Designing a minibinder for a Brucella HigA2-like protein

How can a small helical binder fit a surface where charged, polar and oily side chains lie side by side? That is the problem posed by this site on the HigA2-like helix-turn-helix domain-containing protein from Brucella.

Target sequence: MARPKSPMSYRPRSYDVLHETIADAIETHLIKNNISAADISKYYPSARAGMIRSVKCGHGSLLGLKQLCAIAEASGLKIRLEVSA

Starting binder, 94 residues: MSSRERIRKELYELLDIFRKEKGEEGERKFKAFAEELIERFKAGELSEDDVLAVRDFLNEVFSEALINGESGNSYLDSIIDALLAVLEAYYASQ

Co-folded model of the target and the binder:
């Protein structure tokens, strides 16, 4: 497999895609199952209503990936990652 | 005009009113409309396509609030929560 000749022309986006994909999955899960910030706070006490609003409004990628994983875990969403070549 | 387009138009008209009158009056009007939408979903009068108008509006308004430094405004947060309840009510009825 050929590699790019110039690092300046190469713009990997895999983190942004992964981050947005996880945020979108959590948004769908929370809305479709009517999961509230109060529900999440039972298992993730530092979760704030504003964080949950940002996720539900489609802006969950404003949160760090660690925070998103915590919200997913607290809300019962199972995340599986498949990596292939 | 489709019902999705009519819902989107009404939401943006309410946003204009909220920005001019700010605070409690704008919040009240948004909540009344959200309650109307919930009742129409329960009556089977609206579809998932109509729900998407509400979801798209929420995404756009949240983004605009961040740009304008309006994040954390209690009236805006209350409006967002009322419209999220529309989405949640729709999926609860499915």
């Amino acid at each position: 497999m050929a590699r790019p000749k110039s690092p300046m022309s190469y713009r990997p986006r895999s983190y942004d895609v992964l981050h947005e994909t996880i945020a979108d999955a959590i948004e769908t899960h929370l809305i479709k199952n009517n999961i509230s910030a109060a529900d999440i706070s039972k298992y993730y006490p530092s979760a704030r209503a504003g964080m949950i609003r940002s996720v539900k409004c489609g802006h969950g990628s404003l949160l760090g990936l660690k925070q998103l994983c915590a919200i997913a875990e607290a809300s019962g969403l199972k995340i599986r990652l498949e990596v292939s070549a | 005009m489709s019902s999705r387009e009519r819902i989107r138009k009404e939401l943006y008209e309410l946003l204009d009113i909220f920005r001019k009158e700010k605070g409690e009056e704008g919040e009240r009007k948004f909540k009344a409309f959200a309650e109307e939408l919930i009742e129409r979903f329960k009556a089977g009068e609206l579809s998932e396509d109509d729900v998407l108008a509400v979801r798209d509006f929420l995404n756009e308004v949240f983004s605009e609030a961040l740009i304008n430094g309006e994040s954390g405004n209690s009236y805006l947060d209350s409006i967002i929560d009322a419209l999220l309840a529309v989405l949640e009510a729709y999926y609860a009825s499915q």

All structures and outcomes here are computed predictions, not measurements, and real binding may differ. The binder meets the target with helices 3 and 4. Each candidate adds a mutation to the incumbent, the best design so far, and is compared with it.

1. Q: What does I7V do in binder helix 1? A: Computed binding stays about level, and the starting design remains the incumbent. Neither isoleucine nor the smaller valine makes steady contact with the target.

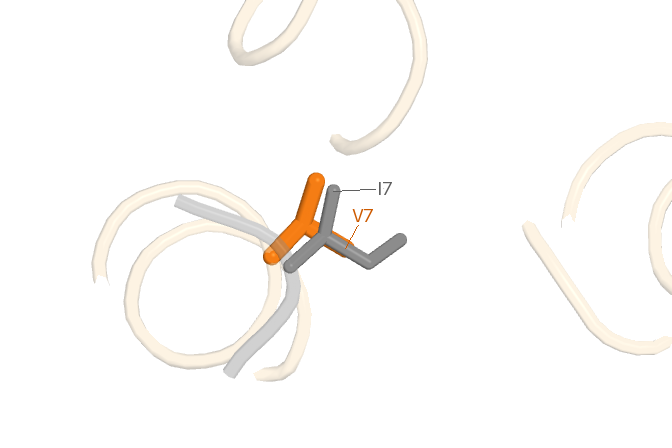
I7V, with the old side chain gray and the new one orange; target residues, blue in close-ups, are too distant to appear here. Throughout, dashed lines are the polar contacts of just the one model drawn; some don't hold up in repeat predictions, and the text doesn't count them.

2. Q: How does L84W fare in helix 4? A: Computed binding goes down sharply, and the mutation is dropped. Binder Leu84 rests against target Lys56, whereas the tryptophan candidate cannot be placed reliably on the target. The large indole ring probably does not fit.

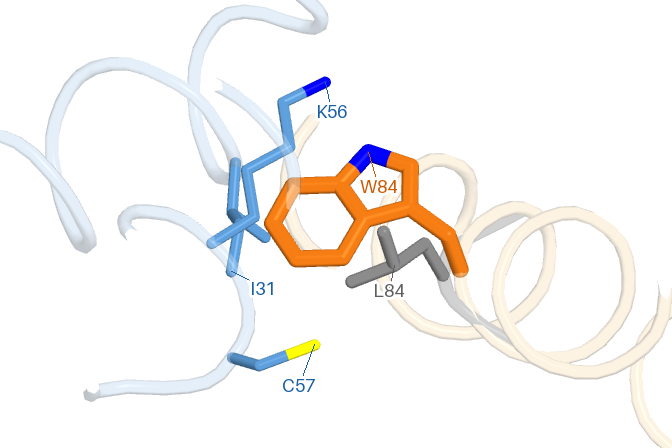
L84W laid onto the earlier design's pose, with target Ile31, Lys56 and Cys57.

3. Q: What about L84I at the same position? A: Computed binding goes up, making this candidate the incumbent. Ile84 lies against target Lys56 as leucine does, and binder Asn59 gains packing against target His59. Isoleucine has leucine's size but branches nearer the backbone, a shape that may suit this space better.

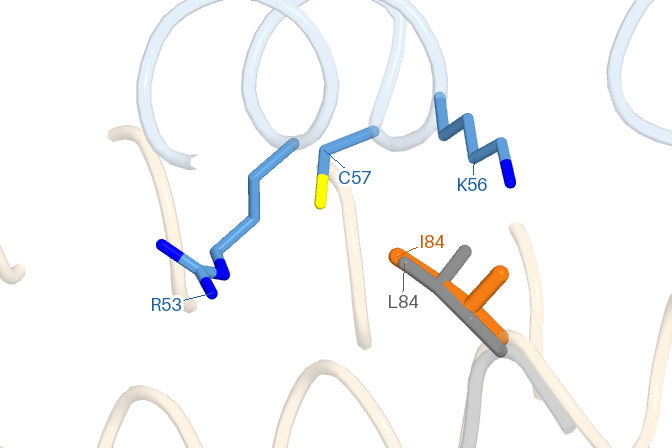
L84I with target Arg53, Lys56 and Cys57.

4. Q: What follows from K29A in helix 2? A: Computed binding hardly moves, so the binder keeps Lys29. The mutation removes a positive charge, but neither residue steadily touches the target.

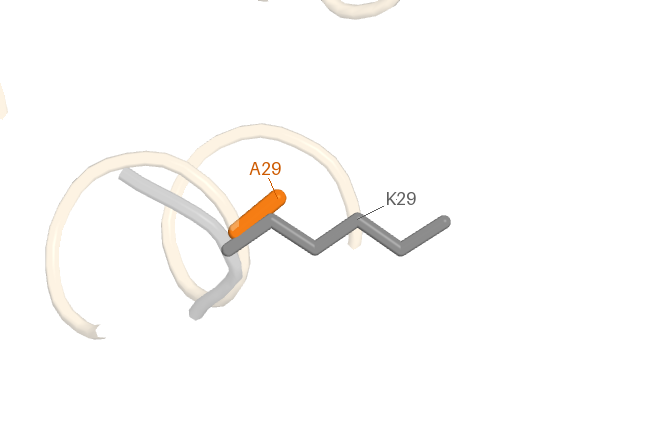
K29A, with no target residue near enough to draw.

5. Q: How does D81E affect the design in helix 4? A: It sends computed binding down, and Asp81 stays. Glutamate keeps aspartate's salt bridge to target Arg53 and also packs against it, but binder Phe62 loses its contact with that arginine. The extra methylene may shift Arg53 into a less favorable position.

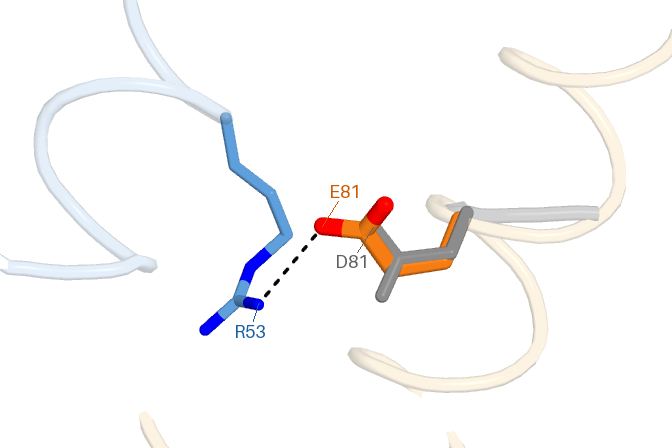
D81E beside target Arg53.

6. Q: What happens with I80Y, also in helix 4? A: Computed binding goes far down, so Ile80 is retained. Isoleucine sits against target Arg53, while tyrosine leaves the prediction without a dependable bound arrangement. Its larger ring may crowd the interface.

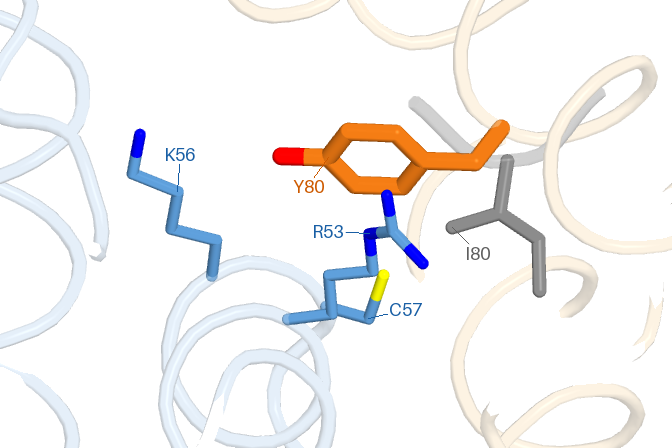
I80Y with target Arg53, Lys56 and Cys57.

7. Q: What does N59S do in helix 3? A: Computed binding is about unchanged, and the incumbent stands. Serine keeps the side-chain and backbone hydrogen bonds to target His59, but lacks asparagine's packing there and its hydrogen bond to the backbone of target Cys57. Those lost contacts appear to add little.

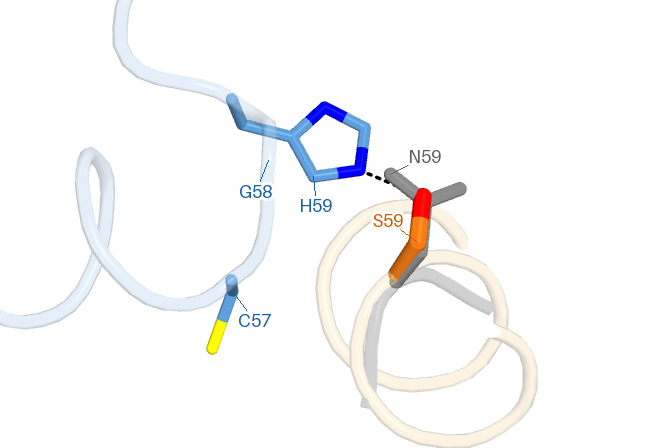
N59S with target Cys57, Gly58 and His59.

8. Q: How does E88M fare in helix 4? A: Computed binding goes down, and the candidate is set aside. Methionine preserves glutamate's packing against target Ile31 and Asn34 but cannot form its salt bridge to target Lys56. This suggests that the charge pair contributes.

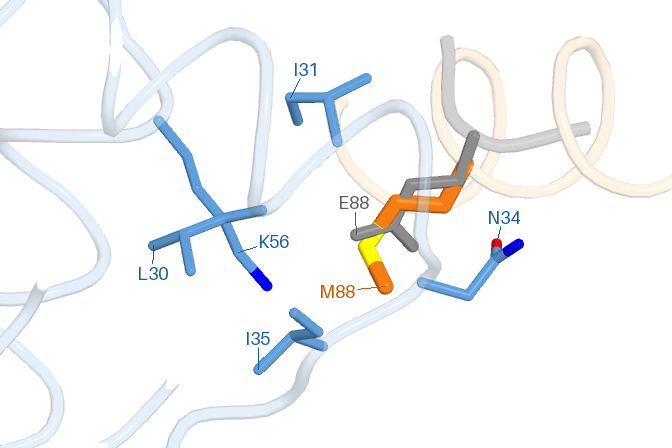
E88M with target residues including Ile31, Asn34 and Lys56.

9. Q: What comes of D81Q in helix 4? A: Computed binding goes down steeply, so Asp81 remains. Aspartate pairs with target Arg53, but with glutamine no trustworthy placement emerges. Since the similarly sized glutamate costs less, negative charge seems important here.

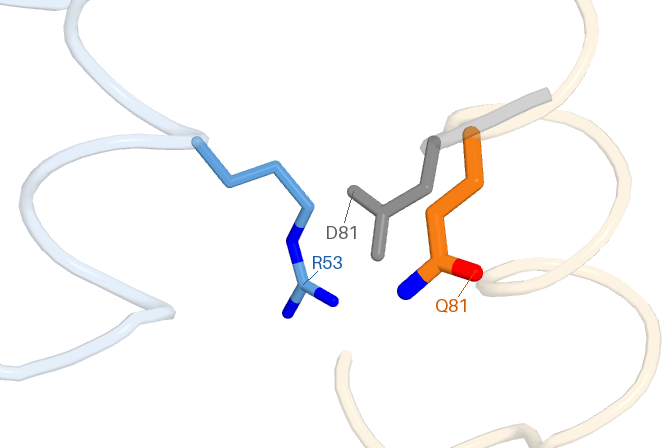
D81Q beside target Arg53.

10. Q: What is the effect of F62N in helix 3? A: Computed binding goes down by a wide margin, and Phe62 stays. Its ring spans target Arg53, Ser54, Cys57 and His59. Asparagine reaches only Cys57 and His59, and binder Asn59 also stops packing against the histidine. A new hydrogen bond to His59 apparently cannot replace the ring's broad coverage.

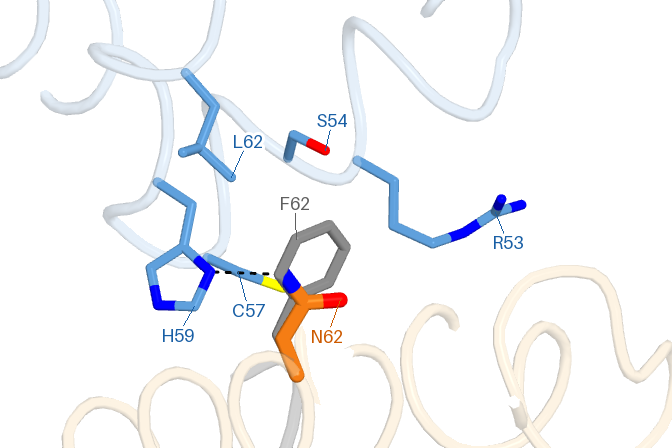
F62N with target Arg53, Ser54, Cys57, His59 and Leu62.

11. Q: Where does E88R in helix 4 take the design? A: Down in computed binding, so Glu88 is kept. Arginine still contacts target Ile31 and Asn34 and adds a hydrogen bond to Asn34, but the salt bridge to target Lys56 disappears. Elsewhere, binder Asn59 trades a hydrogen bond to target His59 for one to the target's Gly58 backbone, binder Ile84 reaches Ile31, and binder Ile80 leaves target Arg53. Reversing the charge near Lys56 is a plausible cause, though these shifts may contribute.

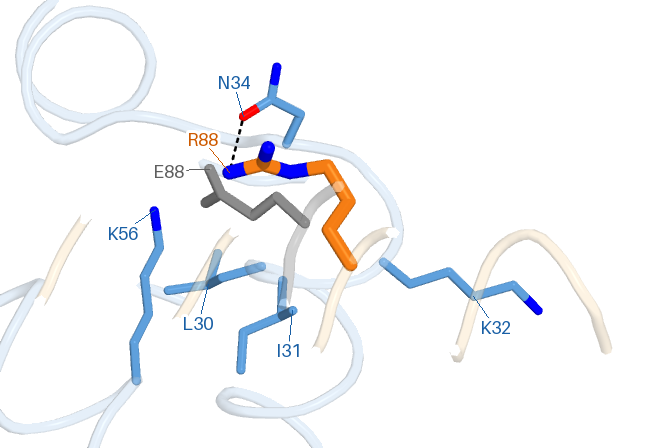
E88R with target residues including Ile31, Asn34 and Lys56.

12. Q: What does S71L do in the loop between helices 3 and 4? A: Computed binding goes up, and this candidate, which also carries L84I, becomes the incumbent. Neither serine nor leucine steadily touches the target. However, binder Phe62 and Leu66 now pack against target Leu62, while packing is lost between binder Asn59 and target His59 and between Phe62 and target Arg53. The benefit seems indirect, perhaps through a shift in how helix 3 sits.

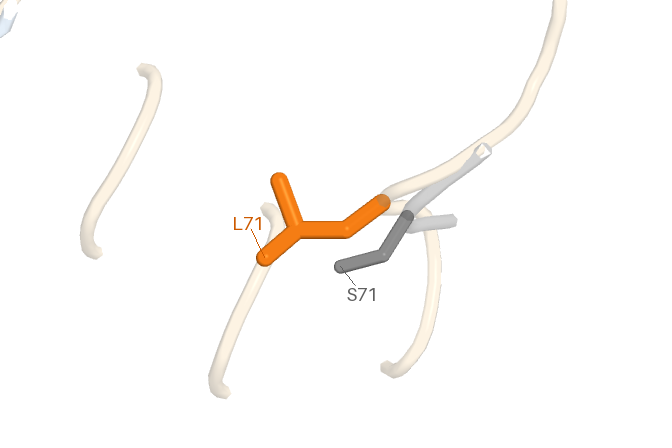
S71L, with no target residue near enough to draw.

13. Q: How does D49E fare in helix 3? A: Computed binding holds about steady, and the mutation is not adopted. Although this helix meets the target, neither acid at this position makes a lasting contact.

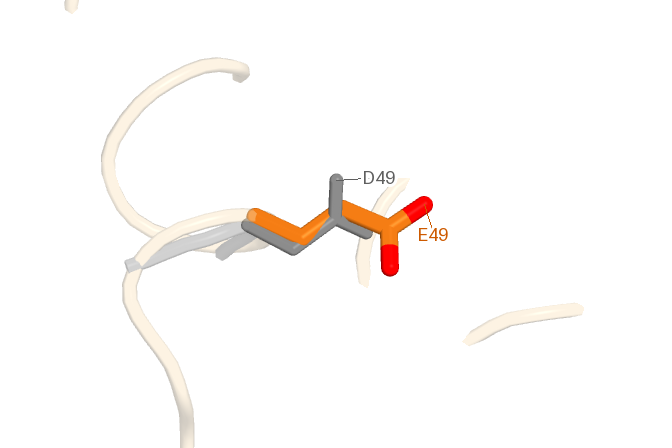
D49E, with no target residue within drawing range.

14. Q: What happens with E88D in helix 4? A: Computed binding goes down sharply, leaving Glu88 in place. Aspartate keeps the charge but scarcely reaches glutamate's target partners Ile31, Asn34 and Lys56. Methionine and arginine preserve the packing and cost less, so length may matter even more than charge.

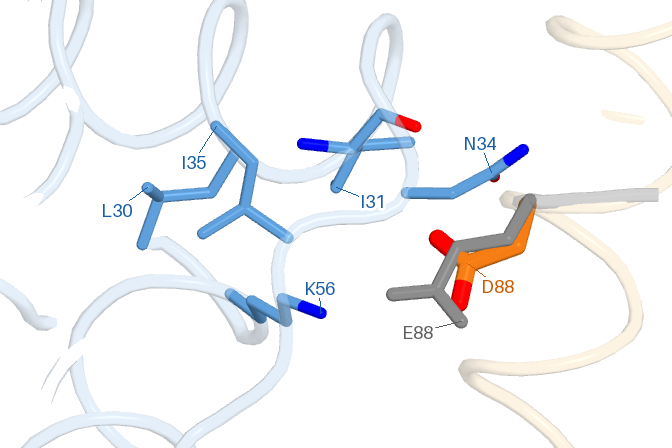
E88D with target residues including Ile31, Asn34 and Lys56.

15. Q: What follows from F41H in helix 2? A: There is little change in computed binding, and Phe41 stays. Neither the phenyl ring nor the more polar imidazole consistently meets the target.

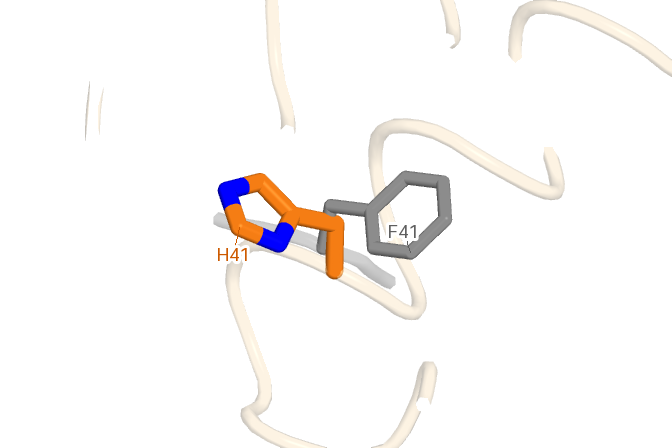
F41H, with no target residue close enough to show.

16. Q: What does N59S do in helix 3 now that the binder carries Leu71? A: Computed binding is again about level, and Asn59 is retained. Serine keeps the hydrogen bonds to target His59 and gives up the one to the target's Cys57 backbone, which again looks dispensable.

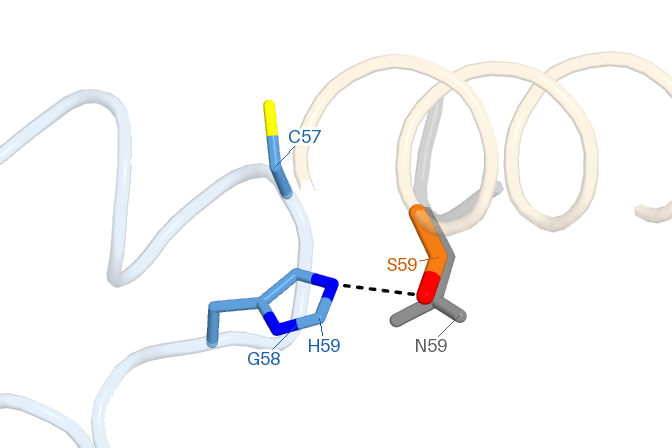
N59S beside target Cys57, Gly58 and His59.

17. Q: How does S74A affect the design in helix 4? A: It leaves computed binding much the same and is not carried forward. Alanine generally favors helices more than serine does, but neither has a steady target partner here.

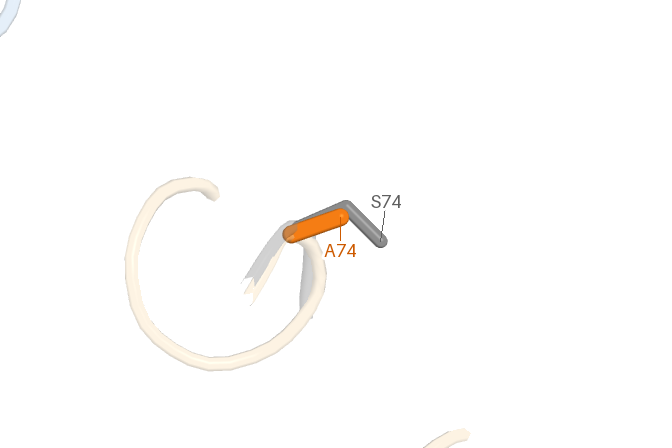
S74A, with no target residue within drawing range.

18. Q: What comes of Y75H in helix 4? A: The candidate roughly ties the incumbent in computed binding, so Tyr75 stays. Neither ring makes sustained contact with the target.

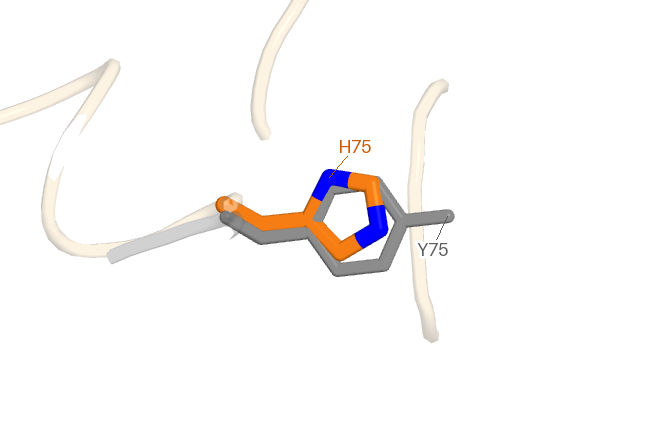
Y75H, with no target residue close enough to show.

The best design overall is L84I/S71L, with computed binding up from the start and a confidently predicted interface.

Final sequence: MSSRERIRKELYELLDIFRKEKGEEGERKFKAFAEELIERFKAGELSEDDVLAVRDFLNEVFSEALINGELGNSYLDSIIDALIAVLEAYYASQ

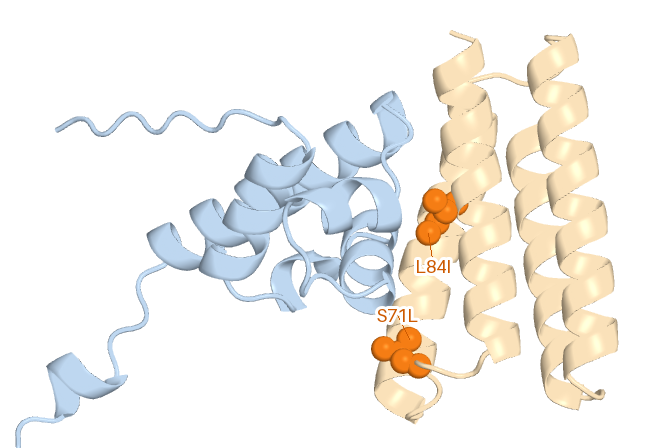
The final complex, with the target pale blue, the binder pale orange and the L84I/S71L side chains as orange spheres.

What does this target want from a binder? The predictions favor acids of matched length opposite its basic residues. On binder helix 4, short Asp81 joins Asp77 in pairing with target Arg53, while longer Glu88 reaches target Lys56, Ile31 and Asn34. Among these acids, medium-sized aliphatic side chains are favored, with isoleucine at binder positions 80 and 84.

On helix 3, the predictions favor a broad ring at binder position 62, covering target Ser54, Cys57, His59 and Leu62. Binder position 59 can hydrogen-bond to target His59 as either asparagine or serine, and leucine at loop position 71 seems to help indirectly. Binder Arg55, Leu58 and Leu66 meet target Glu27, Cys57 and Leu62 respectively, and binder Leu87 and Tyr91 lie against target Ile31. These positions, like Asp77, are never mutated, so their preferences are untested.

In the binder, the predictions argue against bulky aromatics at 80 or 84, a small polar residue at 62, lengthening or neutralizing Asp81, and shortening Glu88 or removing its negative charge.